# Tuning a minibinder against a Streptomyces tetratricopeptide repeat protein

Our target was a tetratricopeptide repeat protein from Streptomyces, possibly a single domain of it.

Target sequence: VATDRARLLGPNHPNTLNSRHNHATWVGRAGDPATARNLPTNFATARDLFADLATDRARVLGPDHPDTLNSRHSHAYWVGRAGDPATARNLLTNLVPDRARVLGPDHEDTLRSRHNQALWAGKAGDTAAARDLFTDLVPDLTRVLGPDHGGTLSSRWQLEYWASRAEEEAHGASPRRTAFPTRRD

Starting minibinder: MEELEEIIKELEDYPEVAKKLKKVKKALEKNPEKFDEDEEYIIDFIEMESDGDEELEEKLKKFLEAMRKAR

In silico complex, binder last:
């Protein structure tokens, strides 16, 4: 195990920290469904790399530095991709107020953290929270990024999905027969 | 971008998905430099749409890969 202290202190130059960010992103994306191999260990590796980076950036640059906040966002994203949506949701619930305070409530990064907060809430099983969070977010994204921006489009489609899921769960004890595993749509 | 259009044409059995992917392709063409920042959004959409449908999942994986190449 290489000493993180030597990497942090000796190569604590901003370029070294940025290189770690890019490397961790690449590792996580290599595990994405679109790669030749879907490697869940790559998600966990990216998660751990961003956890370390967030800690180191907080020490070197301060806890409110935008790069520190970026590492916290990426850490939460890869926690969720590694299969822990409840923890990802909690991390983003703590991060969103910090990004809103430091960067502003309408900053693109703040809005991106709000999107992921809503997503991981839904994947953690709280579909009503996901619906409510996306309901609040979509107008803000539309105003800030425009109606045709990829983030606005995705968030609008996520709202449709989670609203439909929340409706189904409100009627999940409904007399509609089993939508058990053969039912899709 | 030509690869993206070909994949969308292969989605004739999924017309609502094809419609949404045409909008994604248009957004990529309009602001290509922003698309790296937006990749998380698009992956999330793809995973939502293909849930439980292996044929659609395969086609959407091809779309994501082509999107990455197009940048």
């Amino acid at each position: 195990v290489a000493t993180d202290r030597a990497r942090l202190l000796g190569p604590n130059h901003p370029n070294t920290l940025n290189s770690r960010h890019n490397h961790a992103t690449w590792v996580g994306r290599a595990g994405d469904p679109a790669t030749a191999r879907n490697l869940p260990t790559n998600f966990a590796t990216a998660r751990d790399l961003f956890a370390d980076l967030a800690t180191d950036r907080a020490r070197v640059l301060g806890p409110d530095h935008p790069d520190t906040l970026n590492s916290r966002h990426s850490h939460a994203y890869w926690v969720g991709r590694a299969g822990d949506p409840a923890t990802a949701r909690n991390l983003l619930t703590n991060l969103v107020p910090d990004r809103a305070r430091v960067l502003g409530p309408d900053h693109e990064d703040t809005l991106r953290s709000r999107h992921n907060q809503a997503l991981w809430a839904g994947k953690a099983g709280d579909t009503a929270a996901a619906r409510d969070l996306f309901t609040d977010l979509v107008p803000d994204l539309t105003r800030v990024l425009g109606p045709d921006h990829g983030g606005t489009l995705s968030s609008r489609w996520q709202l449709e999905y989670w609203a439909s899921r929340a409706e189904e769960e409100a009627h999940g004890a409904s007399p509609r027969r089993t939508a058990f595993p053969t039912r899709r749509d | 971008m030509e690869e993206l259009e070909e994949i969308i044409k292969e989605l004739e059995d999924y017309p609502e998905v094809a419609k949404k992917l045409k909008k994604v392709k248009k957004a990529l063409e309009k602001n290509p430099e922003k698309f790296d920042e937006d990749e998380e959004y698009i992956i999330d959409f793809i995973e939502m749409e293909s849930d439980g449908d292996e044929e659609l999942e395969e086609k959407l994986k091809k779309f994501l890969e082509a999107m990455r190449k197009a940048r």

Every structure and every effect on binding here was computed, and none was measured.

## Trial 1: Positions 20 and 40

We began with two binder mutations, lysine 20 to methionine and glutamate 40 to leucine, and predicted binding was far weaker. Lys20 had rested on the target's Trp157 and formed a salt bridge with its Glu160. Glu40 had hydrogen-bonded to target His73 and Asn116 and lain against Tyr77. Greasy side chains could not supply those polar links, which may be why no reliable complex emerged.

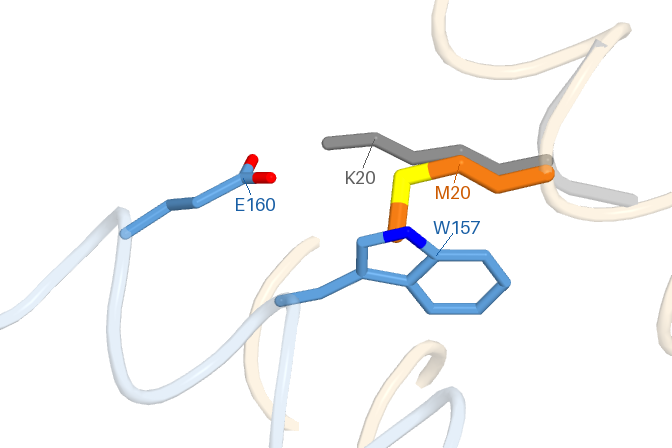
Lysine 20 to methionine, overlaid on the earlier pose near target Trp157 and Glu160, with the old side chain gray, the new one orange and target residues blue. In every panel, a dashed line is a polar contact in that particular model; the text goes by what most predictions agree on, which may be fewer bonds.

## Trial 2: Positions 20, 37 and 40

Next came lysine 20 to glutamate, glutamate 37 to tyrosine and glutamate 40 to glycine, which ranked worse than the starting design. Tyrosine removed a negative charge near the target's Glu108, but position 20 now matched the charge of target Glu160, and glycine left nothing to reach His73 or Asn116. The binder's placement was uncertain, so these were only possible causes.

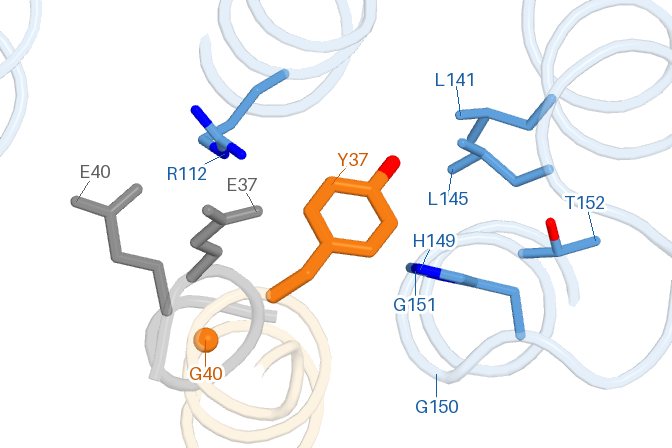
Glutamate 37 to tyrosine and glutamate 40 to glycine, overlaid on the earlier pose near target Arg112, His149 and Gly150.

## Trial 3: Positions 23, 38 and 45

With lysine 23 to glutamate, aspartate 38 to leucine and phenylalanine 45 to leucine, predicted affinity decreased sharply. The binder's Lys23 and Phe45 had both leaned on target Trp157, with Lys23 also touching Leu153, while Asp38 had hydrogen-bonded to target His149. No dependable pose remained, and we could not apportion the blame.

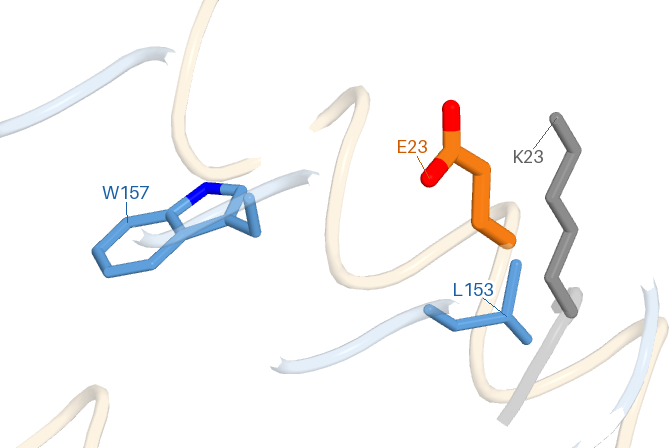
Lysine 23 to glutamate, with target Leu153 and Trp157.

## Trial 4: Position 24

A single mutation, valine 24 to alanine, scored far below the starting design. Val24, in the binder's second helix, had sat against target Trp157. Trimming it left the docking unresolved, suggesting that this large aromatic ring needed close hydrophobic cover.

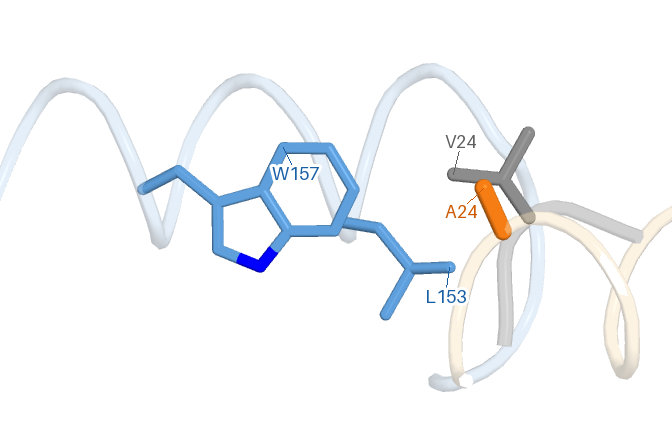
Valine 24 to alanine, with target Leu153 and Trp157.

## Trial 5: Positions 40, 44 and 45

The combination of glutamate 40 to lysine, aspartate 44 to proline and phenylalanine 45 to isoleucine ranked far worse. All lay in the binder's third helix, where Asp44 had touched target Leu119 and hydrogen-bonded to His115 and, through its backbone, to Gln158. Proline could have distorted that helix, although the charge reversal at 40 and the smaller partner for target Trp157 were also suspects. No trustworthy pose was available to decide.

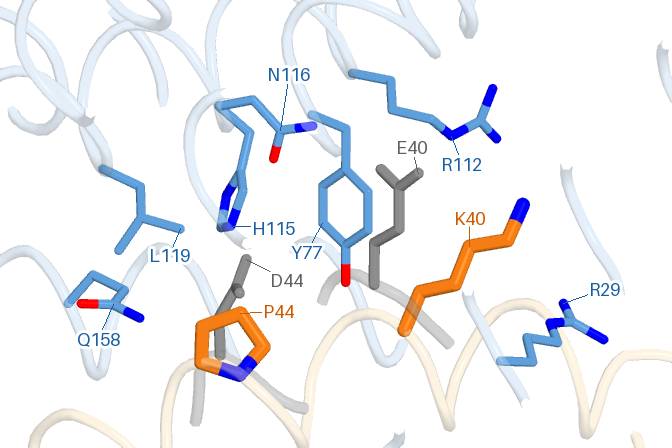
Aspartate 44 to proline and glutamate 40 to lysine, with target Tyr77, His115, Asn116, Leu119 and Gln158.

## Trial 6: Position 41

For tyrosine 41 to phenylalanine, predicted binding was weaker. The binder's Tyr41 had nestled against target Arg112, His115 and Gly151, with its backbone hydrogen-bonded to Ser154. Phenylalanine kept both ring and backbone, so those contacts did not explain why the pose became uncertain.

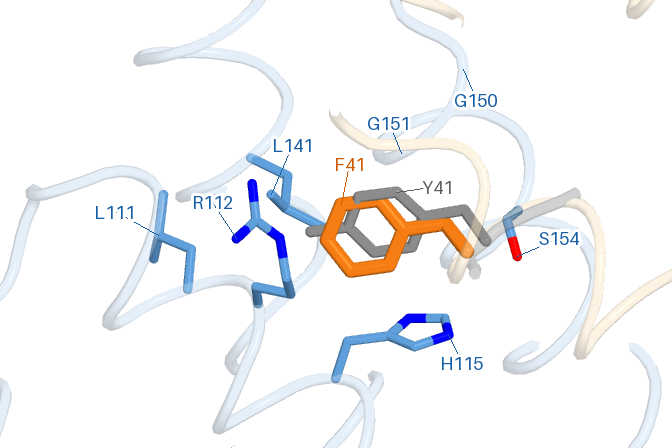
Tyrosine 41 to phenylalanine, with target Arg112, His115, Gly151 and Ser154.

## Trial 7: Position 38

Taken alone, aspartate 38 to leucine scored far below the starting design. This binder loop residue had hydrogen-bonded to target His149, and with leucine no convincing complex formed. The position apparently favored a small, polar side chain, and this mutation alone could have accounted for the drop in trial 3.

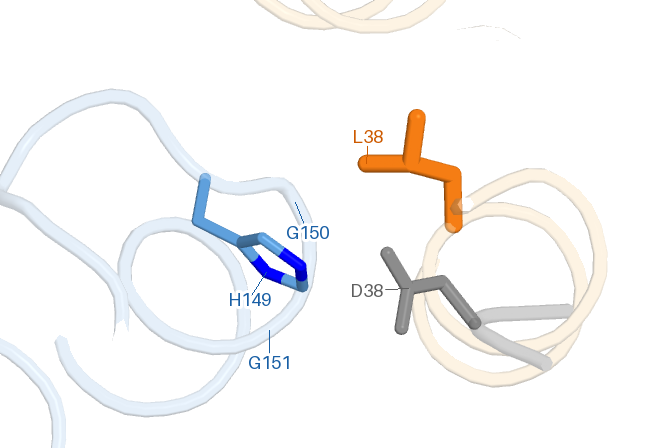
Aspartate 38 to leucine, overlaid on the earlier pose beside target His149, Gly150 and Gly151.

## Trial 8: Position 39

After glutamate 39 to tyrosine, predicted affinity was essentially unchanged. Tyrosine gave up the salt bridge with target Arg29 but still lay against it, and hydrogen-bonded to target Asp32. The binder's Asp36 took over the salt bridge, while its Asp38 let go of target His149. Gains and losses seemed to cancel, and the starting sequence remained the working design.

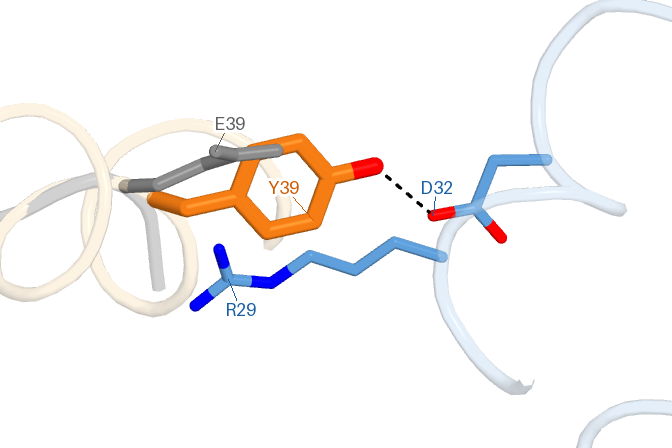
Glutamate 39 to tyrosine, with target Arg29 and Asp32.

## Trial 9: Position 38

Changing aspartate 38 to arginine made predicted binding much weaker, with no settled pose. The binder's hydrogen bond to target His149 had just proved dispensable, so losing it was probably not the whole story. Both arginine and leucine added bulk and removed a negative charge, and either change might have mattered.

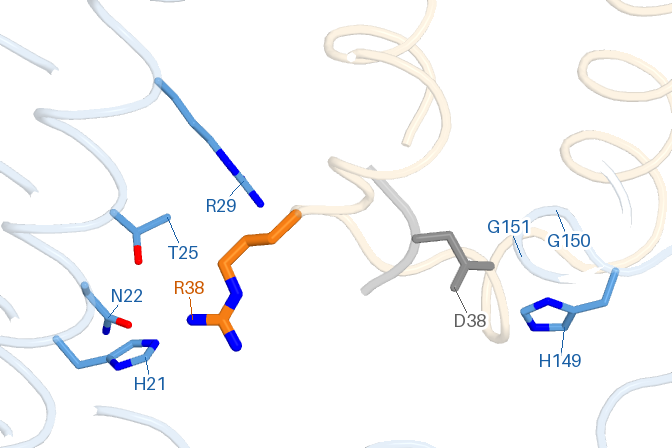
Aspartate 38 to arginine, overlaid on the earlier pose with target Arg29, His149 and Gly150.

## Trial 10: Position 44

The mutation aspartate 44 to threonine ranked better and gave us a new working design. Threonine still touched target Leu119 and dropped the hydrogen bond to His115, while its side chain now bonded to Gln158 where the backbone had before. A neutral polar group may have been easier than a charged one to bury beside a leucine.

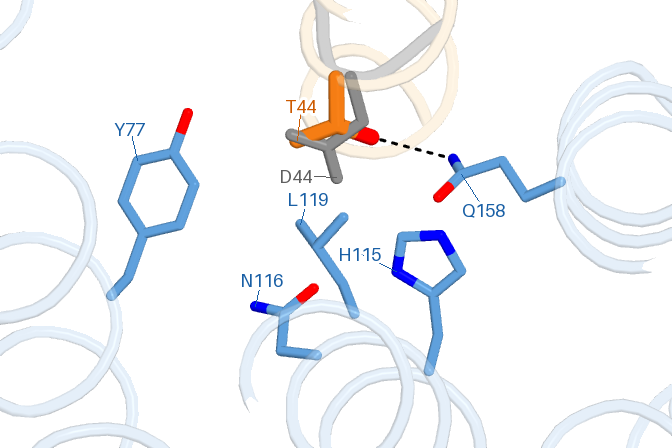
Aspartate 44 to threonine, with target His115, Leu119 and Gln158.

## Trial 11: Positions 40, 45 and 49

On that background, glutamate 40 to tyrosine, phenylalanine 45 to methionine and glutamate 49 to proline greatly decreased predicted affinity. The binder lost the carboxylate that had engaged target His73 and Asn116, and the ring that had met Trp157. Glu49 had made no lasting target contact, but proline there could have disrupted the helix. The complex was too uncertain to separate these effects.

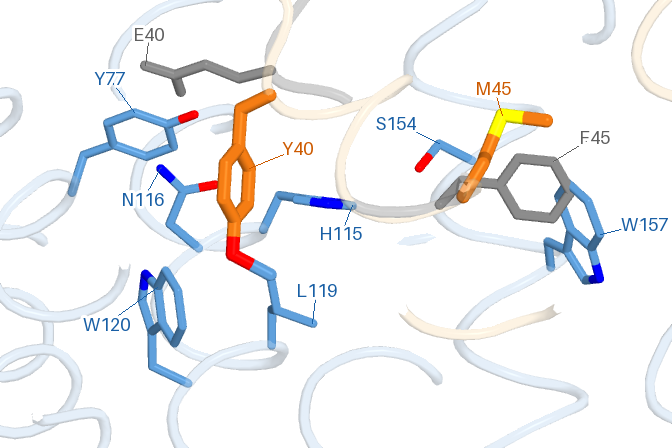
Glutamate 40 to tyrosine and phenylalanine 45 to methionine, with target Tyr77, Asn116 and Trp157.

## Trial 12: Positions 20, 37 and 48

Together, lysine 20 to leucine, glutamate 37 to isoleucine and methionine 48 to asparagine scored far below the working design, without a credible pose. The binder's Lys20 had covered target Trp157, and the backbone of its Glu37 had bonded to target Arg112. Met48 had lain against target Gln158, Tyr161 and Trp162, a largely aromatic patch that short, polar asparagine plausibly suited poorly.

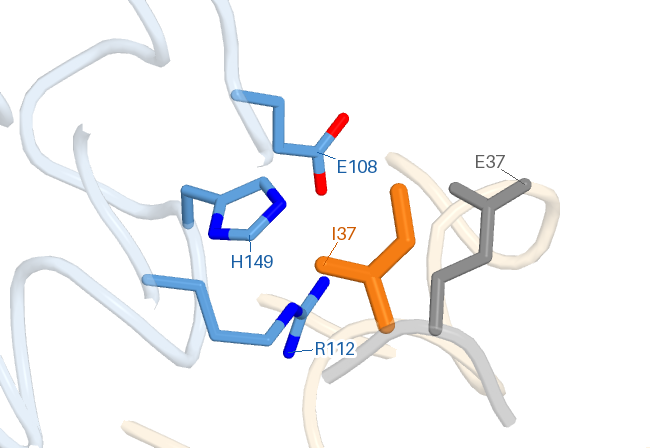
Glutamate 37 to isoleucine, with target Glu108, Arg112 and His149.

## Trial 13: Position 39

With glutamate 39 to phenylalanine, the design ranked far worse. Glu39 had by then been sitting near the like-charged target Asp32, and phenylalanine found no stable partner. The binder shifted, its Glu40 lost the hydrogen bond to target His73, and its residues 13 to 15 met the target's tail. Tyrosine had been tolerated earlier, so the missing hydroxyl or the changed background may have mattered.

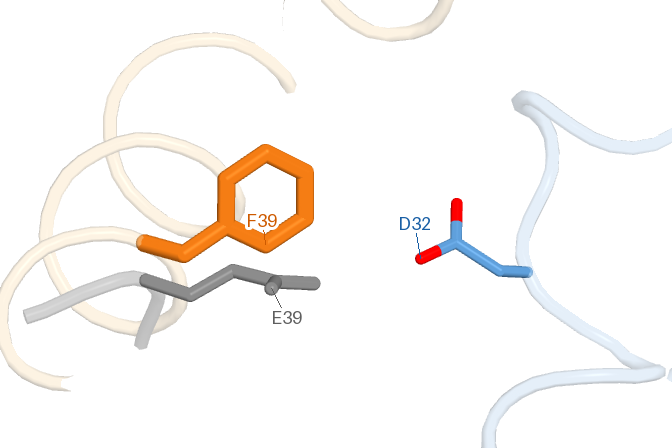
Glutamate 39 to phenylalanine, with target Asp32.

## Trial 14: Positions 37, 44 and 64

Then came glutamate 37 to tryptophan, threonine 44 to serine and leucine 64 to methionine. Predicted binding was stronger, and all three were carried forward. Ser44 touched target Leu119, restored the hydrogen bond to His115 and bonded to Gln158 through its backbone. Neither Trp37 nor Met64 held a steady target contact, although the acid near target Glu108 was now Asp36 rather than Glu37. As the pose shifted, the binder's Asp38 moved from target His149 to Arg112, and its Met48 reached target Trp157. No single mutation could claim the gain.

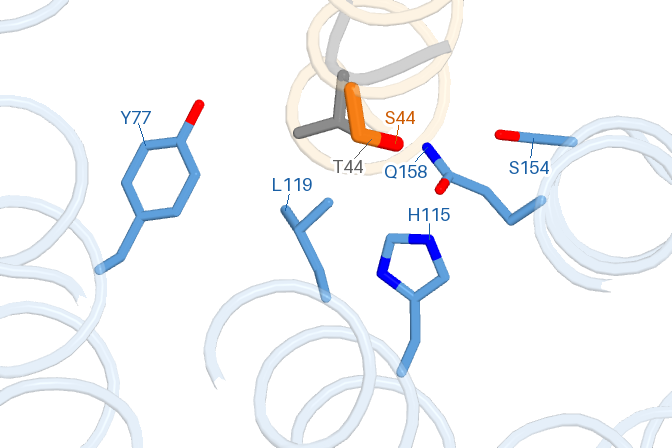
Threonine 44 to serine, with target His115, Leu119 and Gln158.

## Trial 15: Position 44

Changing serine 44 to asparagine decreased predicted affinity. Asparagine kept target His115 and Leu119 and added a hydrogen bond to Asn116, but the backbone link to Gln158 disappeared, as did the contact between binder Lys61 and target Ala34. The larger side chain perhaps fitted less well among these particular neighbors.

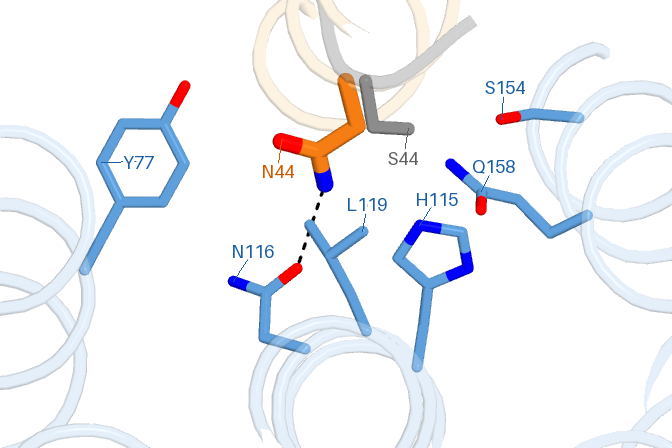
Serine 44 to asparagine, with target His115, Asn116, Leu119 and Gln158.

## Trial 16: Positions 15, 23 and 40

The set of proline 15 to tryptophan, lysine 23 to methionine and glutamate 40 to tryptophan scored far below the working design. The binder's Pro15 had made no regular target contact, and its Lys23 had only grazed Trp157. Glu40, however, had bonded to target His73 and Asn116 between Tyr77 and Arg112. A bulky ring there was the likeliest culprit, though no reliable pose confirmed it.

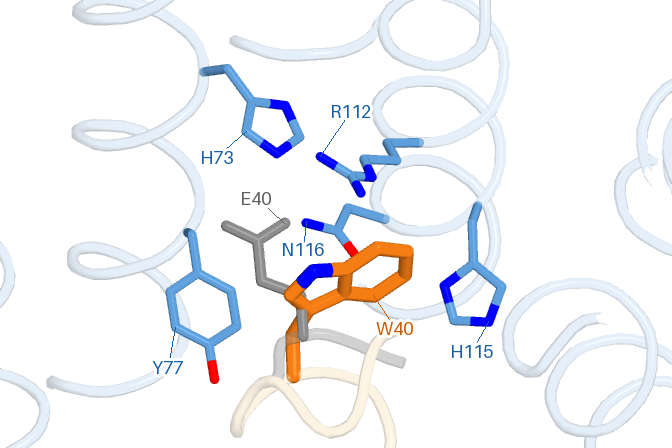
Glutamate 40 to tryptophan, with target His73, Tyr77, Arg112 and Asn116.

## Trial 17: Positions 41 and 44

Pairing tyrosine 41 to methionine with serine 44 to asparagine increased predicted affinity, and this became the working design. Met41 retained the packing on target Arg112, His115 and Gly151, without the backbone bond to Ser154. Asn44 stayed on target Leu119 but traded His115 and Gln158 for a hydrogen bond to Lys123. In the shifted pose, the binder's Trp37 bonded to target Ser154 and covered Trp157, its Met48 moved from Trp157 to Trp162, and its Glu39 lost a salt bridge with Arg29.

Notice that Asn44 alone had ranked worse, so Met41 made the difference in this pairing. Its flexible side chain may have let the binder reseat, though it was never tried alone.

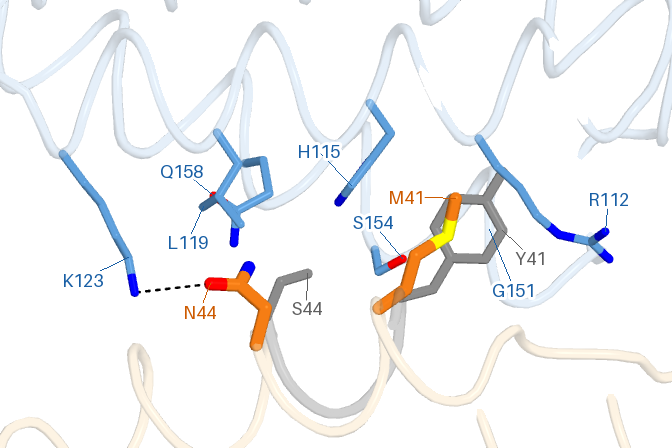
Tyrosine 41 to methionine and serine 44 to asparagine, with target Arg112, His115, Leu119, Lys123 and Gly151.

## Trial 18: Positions 34, 49 and 51

With lysine 34 to serine, glutamate 49 to leucine and aspartate 51 to glutamate, predicted binding was far weaker. None of the original residues had been in steady contact with the target. Afterward, Ser34 touched target His149, Leu49 met Phe180 in the target's tail, and Glu51 remained unengaged. The binder moved, and its Asp36 lost hold of target His149 and Gly150. The new contacts apparently did not compensate.

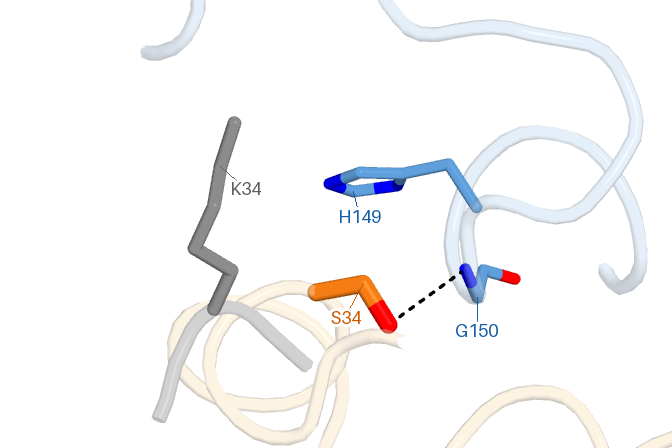
Lysine 34 to serine, with the old binder overlaid on the new pose beside target His149 and Gly150.

## What this target wanted

The best design came from trial 17. It carried Trp37, Met41, Asn44 and Met64, had a confidently predicted interface and ranked far better than the start.

Final sequence: MEELEEIIKELEDYPEVAKKLKKVKKALEKNPEKFDWDEEMIINFIEMESDGDEELEEKLKKFMEAMRKAR

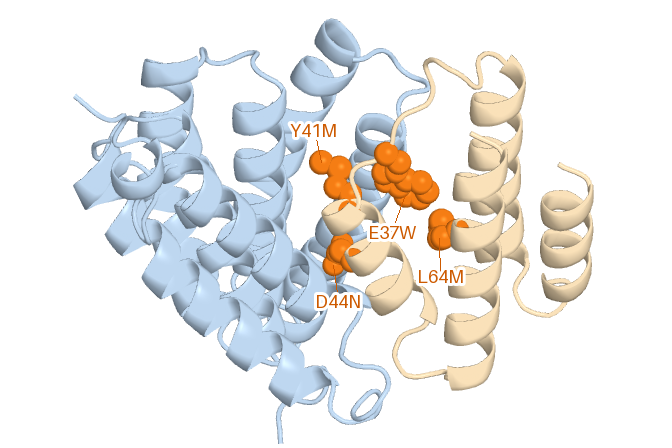
The whole final complex, with the target pale blue, the binder pale orange and side chains that differ from the start as orange spheres.

So what did the predictions favor? First, they favored close cover for target Trp157, supplied by the binder's Lys20, Lys23, Val24, Trp37 and Phe45. Flexible hydrophobic side chains sat nearby, with Met41 against target Arg112, His115 and Gly151, and Met48 against Tyr161 and Trp162.

Second, they favored well-placed acids. The binder's Asp36 and Asp38 paired with target Arg112, its Glu47 with Arg81 and Lys123, and its Glu40 hydrogen-bonded to His73 and Asn116. Every variant replacing Glu40 ranked worse, although each carried other mutations too. Binder position 44, beside target Leu119, suited a small, neutral polar residue, with the best choice apparently depending on position 41.

Finally, the predictions argued against shrinking binder Val24, putting leucine or arginine at 38, or placing phenylalanine at 39 or 41. Variants with proline in the third helix also ranked far worse, as did those that drifted toward the target's tail.